Side-chain substitutions in a nanobody against Saci_1285

The target is Saci_1285, a UPF0201 family protein from the archaeon Sulfolobus acidocaldarius.

Target sequence: MTRVIVEAVVKPSEDKDKVINAIRNFFDFDKIREEEHGMEKLLIAESNSLTSLLKLHRLLREQRILDAARKYLMKSIVGSRITFMLNKQVAAIGKLSFIDKEHESPLGPIKVTIDYKDPVIVVDWLTPKTAKGVPLWENAIPPEE

Starting nanobody sequence: QWQLVESGGGLVQAGGSLRLSCTASGFTISKNFMGWYRQTAGNEREWVAFIFPIGDTQYADSVKGRFTISRDNAKNTVYLQMNSLKPEDTAVYYCAALVLKTAWAKTYWGQGTPVTVSS

Computed backbone of the complex, before any changes:
């Protein structure tokens, strides 16, 4: 079953709406909820459709980062799940910057989880291989499961 | 040729103030995330403050309300005004530029300026 979950911590010093906007810059969620974790909040944004990632798909091309992103996303596949992290502060200005470790994003990362039966199809859709910076293919959005 | 040079560190009594400066050469500070980190012996560098390309600022919870980051684009210089200093603020302070060149950001660091806050 297709599912996209995006999580981000809201530190006590942060404006919750600005963190929500950082998420919405690349993810069109259907619903968002929050959990109290001590003095912090955890935002959990969800969608059951890969159409929620159309902004991400566009940003990957605008920033011309397909080759680097593909390498990272392929390594991030475990079973039917893709997991990766983005710099929250960079996302706030409408740009993408991948991170490997949570501490690389001050005030915590944005964590993305994509569930799809064959996740390679999703990676091929988001990040096609390129030749001289030009995508070798542009697939239609993967079919719903 | 990208360089960041910090100055303004030193010894100060608890409750006192210091102003750190960071002058950049080889690039324009207003086009990058500029910030301050600090490090104590045996620990990883800790983020303190950022100023965003458009001018917005963010602070670590431990310094919010006491520290102010600012910049002078004409002098290509970033500042950290540190007020109400505590012994816990004792660290080497590093200026940083976060540069978006690929799918990953790269951080450029200054040499560091030591700050000691005595009780």
């Amino acid at each position: 079953m297709t599912r996209v979950i995006v999580e981000a911590v809201v530190k006590p010093s942060e404006d919750k709406d600005k963190v929500i906007n950082a998420i919405r810059n690349f993810f069109d969620f259907d619903k968002i909820r929050e959990e109290e974790h001590g003095m912090e909040k955890l935002l959990i944004a969800e969608s059951n459709s890969l159409t929620s990632l159309l902004k991400l798909h566009r940003l990957l091309r605008e920033q011309r980062i397909l080759d680097a992103a593909r390498k990272y996303l392929m390594k991030s596949i475990v079973g039917s799940r893709i997991t990766f992290m983005l710099n929250k502060q960079v996302a706030a200005i409408g740009k993408l910057s991948f991170i490997d470790k949570e501490h690389e994003s001050p005030l915590g990362p944005i964590k993305v989880t994509i569930d799809y039966k064959d996740p390679v199809i999703v990676v091929d859709w988001l990040t096609p291989k390129t030749a001289k910076g030009v995508p070798l293919w542009e697939n239609a959005i993967p079919p719903e499961e | 040729q990208w360089q960041l040079v910090e100055s303004g560190g030193g010894l100060v009594q608890a409750g006192g103030s210091l102003r750190l400066s960071c002058t950049a050469s080889g690039f324009t500070i207003s086009k990058n995330f500029m910030g301050w980190y600090r490090q104590t012996a045996g620990n990883e560098r800790e983020w303190v403050a950022f100023i965003f390309p458009i001018g917005d600022t963010q602070y670590a919870d431990s310094v919010k309300g006491r520290f102010t980051i600012s910049r002078d684009n004409a002098k290509n210089t970033v500042y950290l005004q540190m007020n109400s200093l505590k012994p816990e603020d004792t660290a080497v302070y590093y200026c940083a530029a976060l540069v978006l060149k690929t799918a990953w950001a790269k951080t450029y660091w200054g040499q560091g300026t030591p700050v000691t806050v005595s009780s």

The site spans helices and loops of the target. The helices supply Ile65, Ala68 and Tyr72 in one stretch and Gln89, Val90 and Ile93 in another, while the loops supply Pro12, Ser13, Ser97, Phe98, Pro106 and Leu107. The nanobody meets them with its three binding loops, CDR1 to CDR3, and part of its framework. Numbering is sequential along each chain and follows no antibody scheme. All structures and outcomes here are predictions, and experiments might show something different.

Each trial alters the template, meaning the best design so far, which at first is the starting nanobody.

Trial 1 makes Ala103Trp in CDR3. The alanine rests against target Ile65, Ala68 and Phe98, and its backbone hydrogen-bonds to that of Phe98. The variant is a far poorer predicted binder. It has no reliable placement on the target, probably because the large indole cannot fit where a methyl group sat.

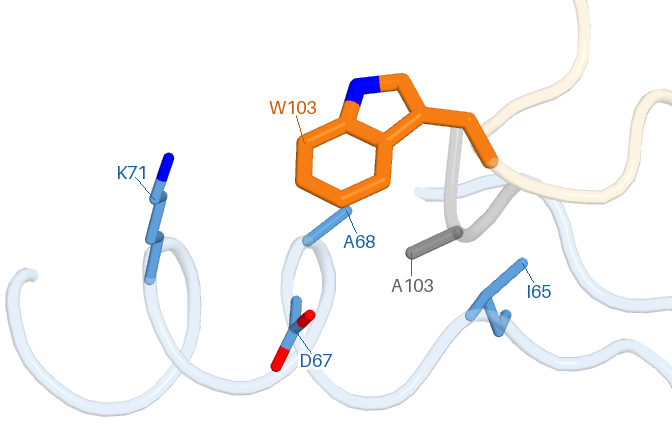
Ala103Trp near target Ile65, Asp67, Ala68 and Lys71, with the old binder laid onto the new pose, the old side chain gray, the new one orange and target residues blue. Each close-up shows one of several predicted models, with close polar atoms joined by dashes; a bond that most other predictions lack is treated as absent in the text.

Trial 2 combines Gln58Asn in CDR2 with Trp104Tyr in CDR3. The glutamine touches and hydrogen-bonds to target Gln89, and the tryptophan lies against target Tyr72 and Phe98. Together the substitutions are predicted to be very harmful. The complex is too uncertain for its contacts to be read, and this trial cannot divide the blame.

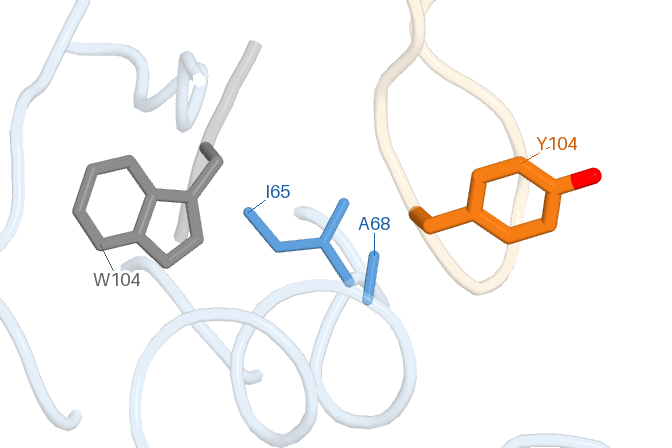
Trp104Tyr near target Ile65 and Ala68, with the old binder overlaid on the new pose.

Trial 3 makes Phe52Leu in CDR2, where the ring contacts target Gln89 and Ile93. The result is a slightly better predicted binder and becomes the template. Leucine keeps only the Ile93 contact, but its neighbours gain: binder Ile54 reaches target Ile93, binder Asp56 forms a salt bridge with target Lys18, and binder Gln58 meets target Leu107. A smaller hydrophobic side chain may let the loop settle closer.

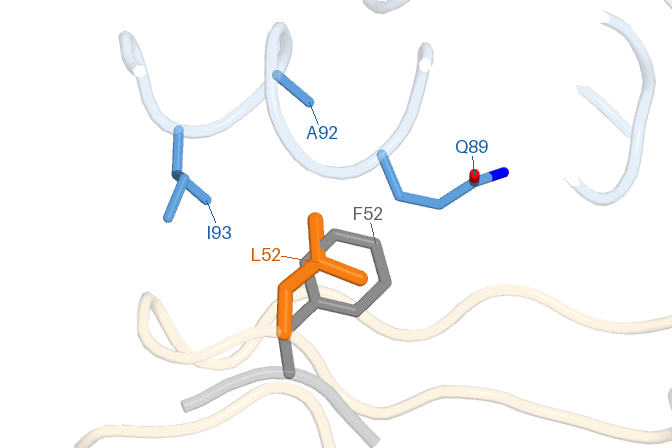
Phe52Leu with target Gln89, Ala92 and Ile93.

Trial 4 makes Leu98Asn in CDR3, at a residue that only grazes target Asn87 and Val90. The change is predicted to be very harmful, and no dependable binding arrangement emerges. Such light contacts do not explain the loss; perhaps the leucine supports the shape of CDR3 in a way a polar amide cannot.

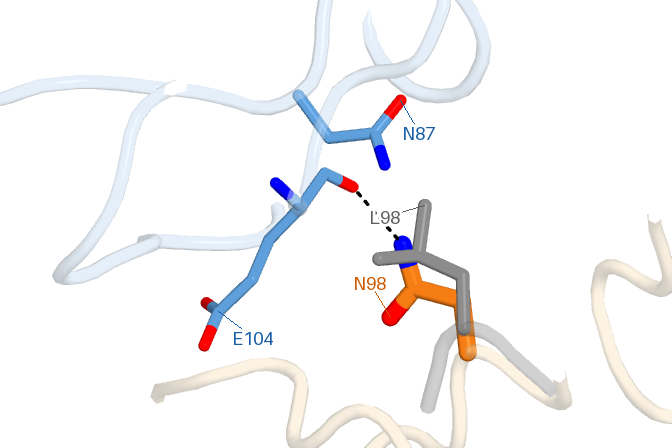
Leu98Asn near target Asn87 and Glu104, with the old binder overlaid on the new pose.

Trial 5 makes Gln58His. In this template the glutamine hydrogen-bonds to target Gln89 and leans on target Leu107. Histidine gives a far poorer predicted binder, whose position on the target is uncertain. Its rigid ring may be unable to place a polar group where the flexible glutamine does.

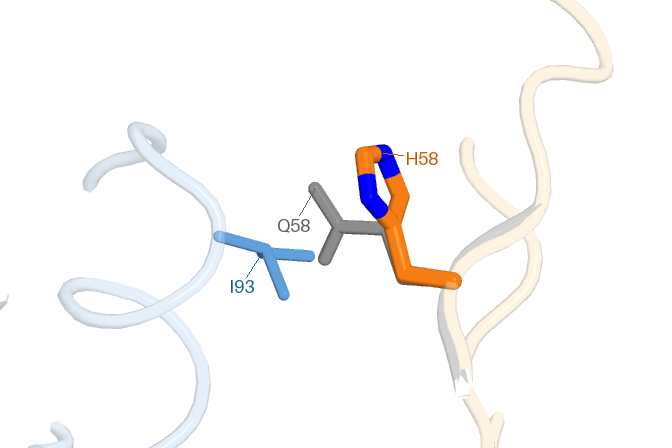
Gln58His near target Ile93, with the old binder overlaid on the new pose.

Trial 6 makes Ala103Thr, at the methyl group lying among target Ile65, Ala68 and Phe98. This is predicted to be very harmful, leaving no trustworthy model of the complex. Threonine is only modestly larger, but it branches next to the backbone and probably crowds a tight, nonpolar spot.

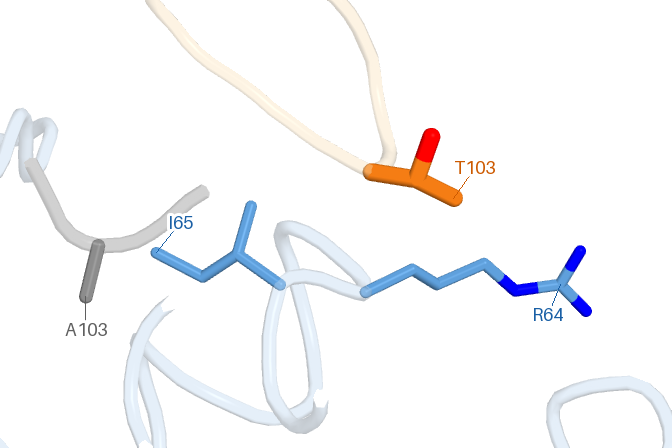
Ala103Thr near target Arg64 and Ile65, with the old binder overlaid on the new pose.

Trial 7 pairs Tyr59Met in CDR2 with Thr102Ile in CDR3. The tyrosine's backbone hydrogen-bonds to target Ser13, and the threonine just brushes target Ile65. The pair makes a far poorer predicted binder. Both contacts survive and a few appear elsewhere, but binder Leu100 loses target Lys95, and binder Ala103 no longer nestles against target Ala68 and Phe98. This suggests a shifted CDR3, though neither substitution can be singled out.

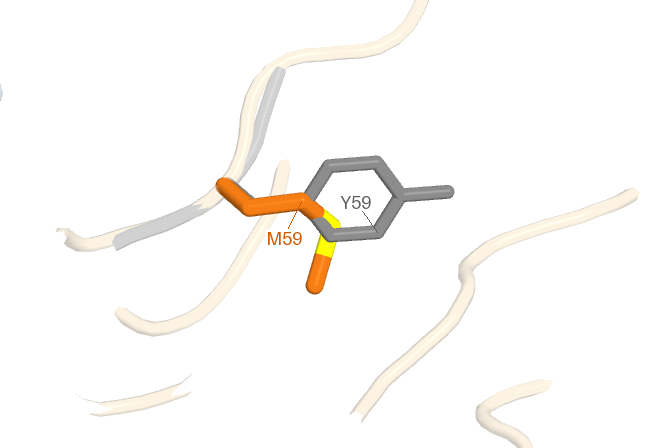
Tyr59Met, with no target residue close enough to be drawn.

Trial 8 combines Gln58Thr and Ala103Ile. The glutamine contacts target Gln89 and Leu107, and the alanine target Ile65, Ala68 and Phe98. The predicted harm is large. Thr58 keeps the hydrogen bond but loses Leu107, while Ile103 adds target Ala69 and Tyr72. Elsewhere, the salt bridge to target Lys18 and packing against target Ser13 and Lys95 disappear. The cause is not isolated, but extra contacts at one position can evidently accompany a worse overall fit.

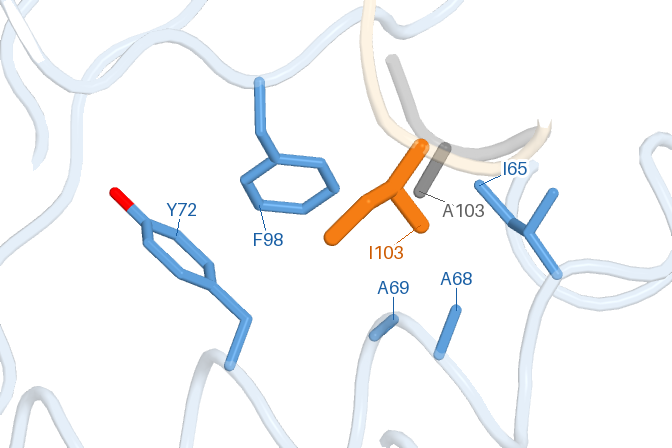
Ala103Ile with target Ile65, Ala68, Ala69, Tyr72 and Phe98.

Trial 9 joins Phe33Tyr in CDR1 to Ala103Ile. The phenylalanine covers target Gln89, Val90 and Ile93, and the alanine sits against target Ile65, Ala68 and Phe98. This variant is a far poorer predicted binder and cannot be placed with confidence. Bulk at 103, a hydroxyl on a largely nonpolar patch, or both could be responsible.

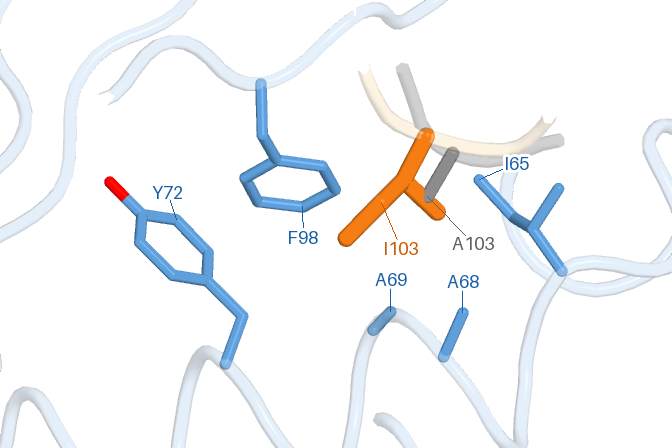
Ala103Ile alongside target Ile65, Ala68, Ala69, Tyr72 and Phe98.

Trial 10 makes Ala103Leu alone, facing the same target Ile65, Ala68 and Phe98. Leucine is predicted to be very harmful, and its contacts cannot be assigned reliably. Since it is nonpolar and branches farther out than threonine, size is the likeliest shared problem.

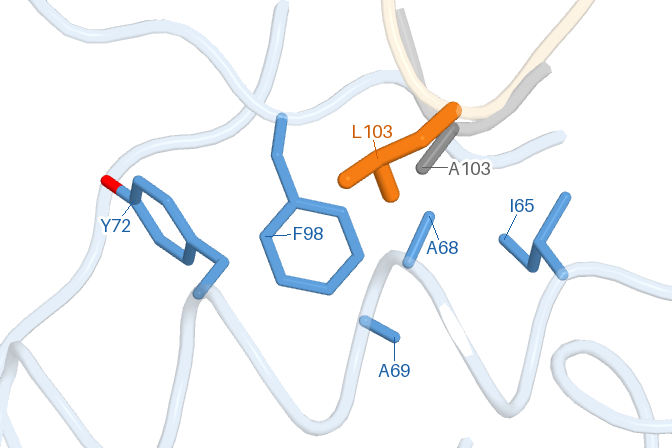
Ala103Leu with target Ile65, Ala68, Ala69, Tyr72 and Phe98.

Trial 11 makes Ala103Asp, at the residue whose backbone pairs with target Phe98. A far poorer predicted binder results, with no well-defined position on the target. Aspartate probably adds the cost of burying a charge to that of extra volume.

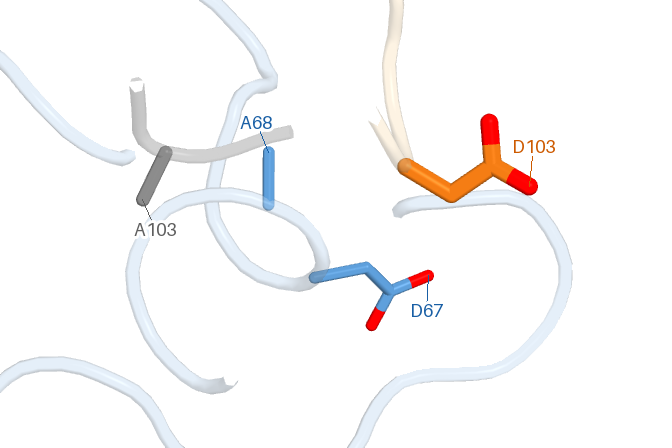
Ala103Asp near target Asp67 and Ala68, with the old binder overlaid on the new pose.

Trial 12 makes Ile54Val in CDR2, where the isoleucine touches target Ile93. The change is predicted to be harmless but no improvement, so the template keeps isoleucine. Valine hardly reaches Ile93, binder Gln58 gains packing against target Gln89, and binder Ala103 loses target Ala68. Close hydrophobic contact from position 54 seems to matter little.

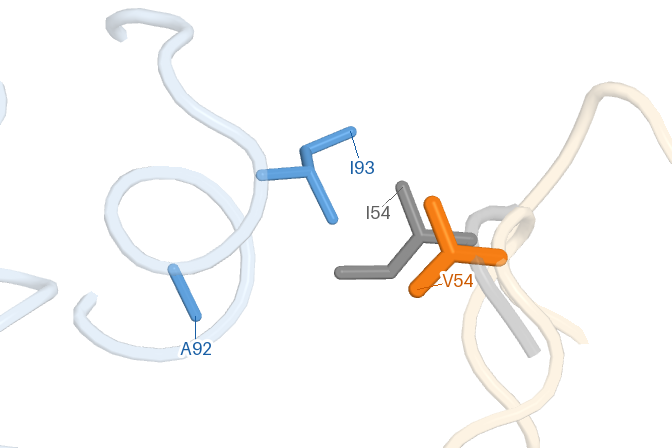
Ile54Val with target Ala92 and Ile93.

Trial 13 makes Gln58Asn alone, shortening the side chain that meets target Gln89 and Leu107. The variant is a poorer predicted binder. Asparagine keeps both contacts, yet framework Asp61 of the binder loses target Pro12 and its hydrogen bond to the backbone of target Ser13, and binder Ala103 loses target Ala68. The nanobody may have to shift for the shorter amide to reach its partner.

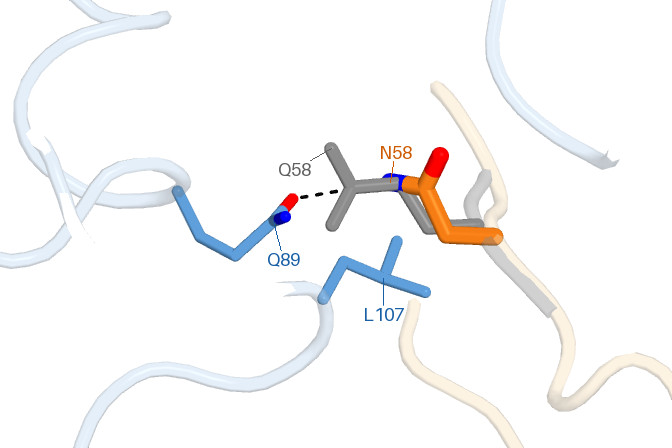
Gln58Asn with target Gln89 and Leu107.

Trial 14 makes Gln58Tyr, putting an aromatic ring where the glutamine meets target Gln89 and Leu107. It is predicted to be harmful. Tyrosine retains Leu107 but lacks the hydrogen bond, while binder Phe50 parts from target Gln89 and binder Ala103 from target Ala68. The variants at 58 together suggest that both glutamine's length and its amide count.

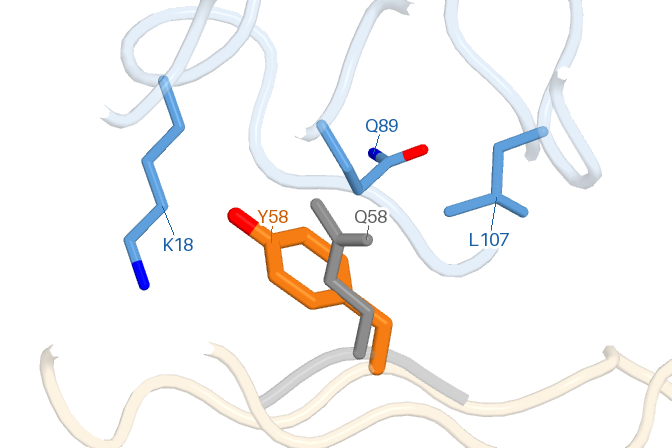
Gln58Tyr with target Lys18, Gln89 and Leu107.

Trial 15 combines Thr102Gly and Trp104Phe in CDR3. The threonine skims target Ile65, and the tryptophan lies against target Tyr72 and Phe98. The pair is predicted to be helpful, and both join Leu52 in the template. Glycine still only skims Ile65, whereas phenylalanine keeps both aromatic partners and adds target Ile99. The smaller ring may seat better, or glycine may relax the loop; the two effects are not separated.

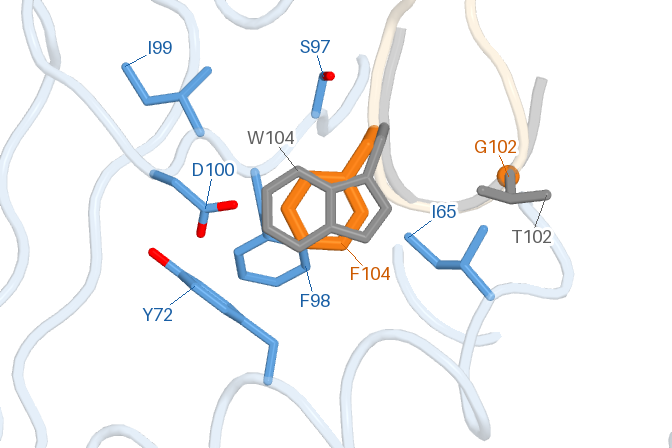
Trp104Phe and Thr102Gly with target Ile65, Tyr72, Ser97, Phe98, Ile99 and Asp100.

Trial 16 makes Phe104Tyr, adding a hydroxyl to the ring that contacts target Tyr72, Phe98 and Ile99. Predicted binding is about the same, and phenylalanine stays. Tyrosine loses Ile99, binder Ala103 loses its packing against target Phe98, and binder Gln58 gains packing against target Gln89. Either ring appears acceptable, which casts suspicion on Gln58Asn in trial 2, although that template was different.

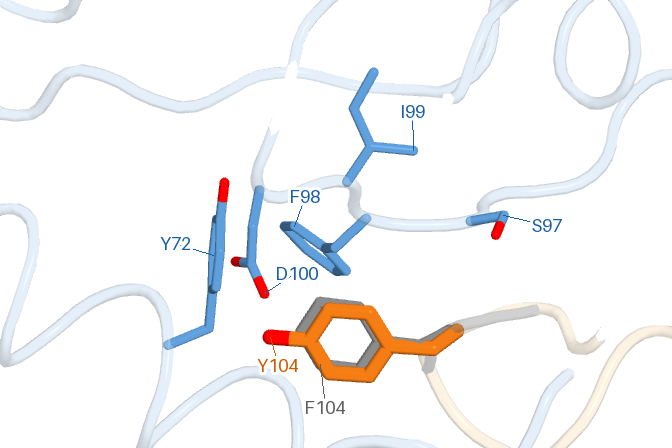
Phe104Tyr with target Tyr72, Ser97, Phe98, Ile99 and Asp100.

Trial 17 makes Ile54Asn, at the CDR2 residue resting on target Ile93. This gives a better predicted binder, which becomes the template. Asparagine touches the same residue, so the contacts do not explain the gain. Possibly the position is partly exposed to water and suits a polar group.

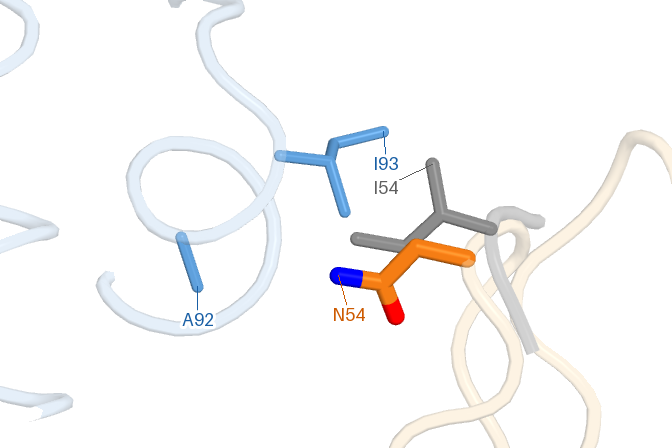
Ile54Asn with target Ala92 and Ile93.

The best design overall carries Phe52Leu, Ile54Asn, Thr102Gly and Trp104Phe. It is a far better predicted binder than the starting nanobody, and its interface is modelled with confidence.

Final sequence: QWQLVESGGGLVQAGGSLRLSCTASGFTISKNFMGWYRQTAGNEREWVAFILPNGDTQYADSVKGRFTISRDNAKNTVYLQMNSLKPEDTAVYYCAALVLKGAFAKTYWGQGTPVTVSS

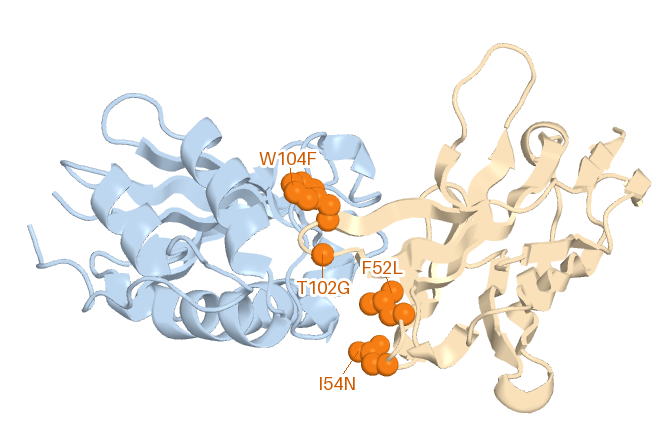
The whole final complex, with the target pale blue, the binder pale orange and the side chains that differ from the start as orange spheres.

Against this target, the predictions favor a close-fitting CDR3. Binder position 103 should stay alanine, tucked against target Ile65, Ala68 and Phe98 with its backbone bonded to Phe98. Position 104 suits phenylalanine, or about equally tyrosine, against target Tyr72 and Phe98, with glycine at binder position 102. Binder Leu98 is worth keeping despite its faint contact.

In CDR2, they favor glutamine at 58 to span target Gln89 and Leu107, and leucine at 52 and asparagine at 54 beside target Ile93. The modelled interface also includes binder Phe33 on target Val90 and Ile93, binder Trp47 on target Pro106 and Leu107, binder Asp56 paired with target Lys18, and binder Asp61 and Lys64 at target Ser13, though none of these is varied alone. The changes they disfavor are a larger or charged side chain at 103, a shorter or ring-shaped one at 58, and asparagine at 98.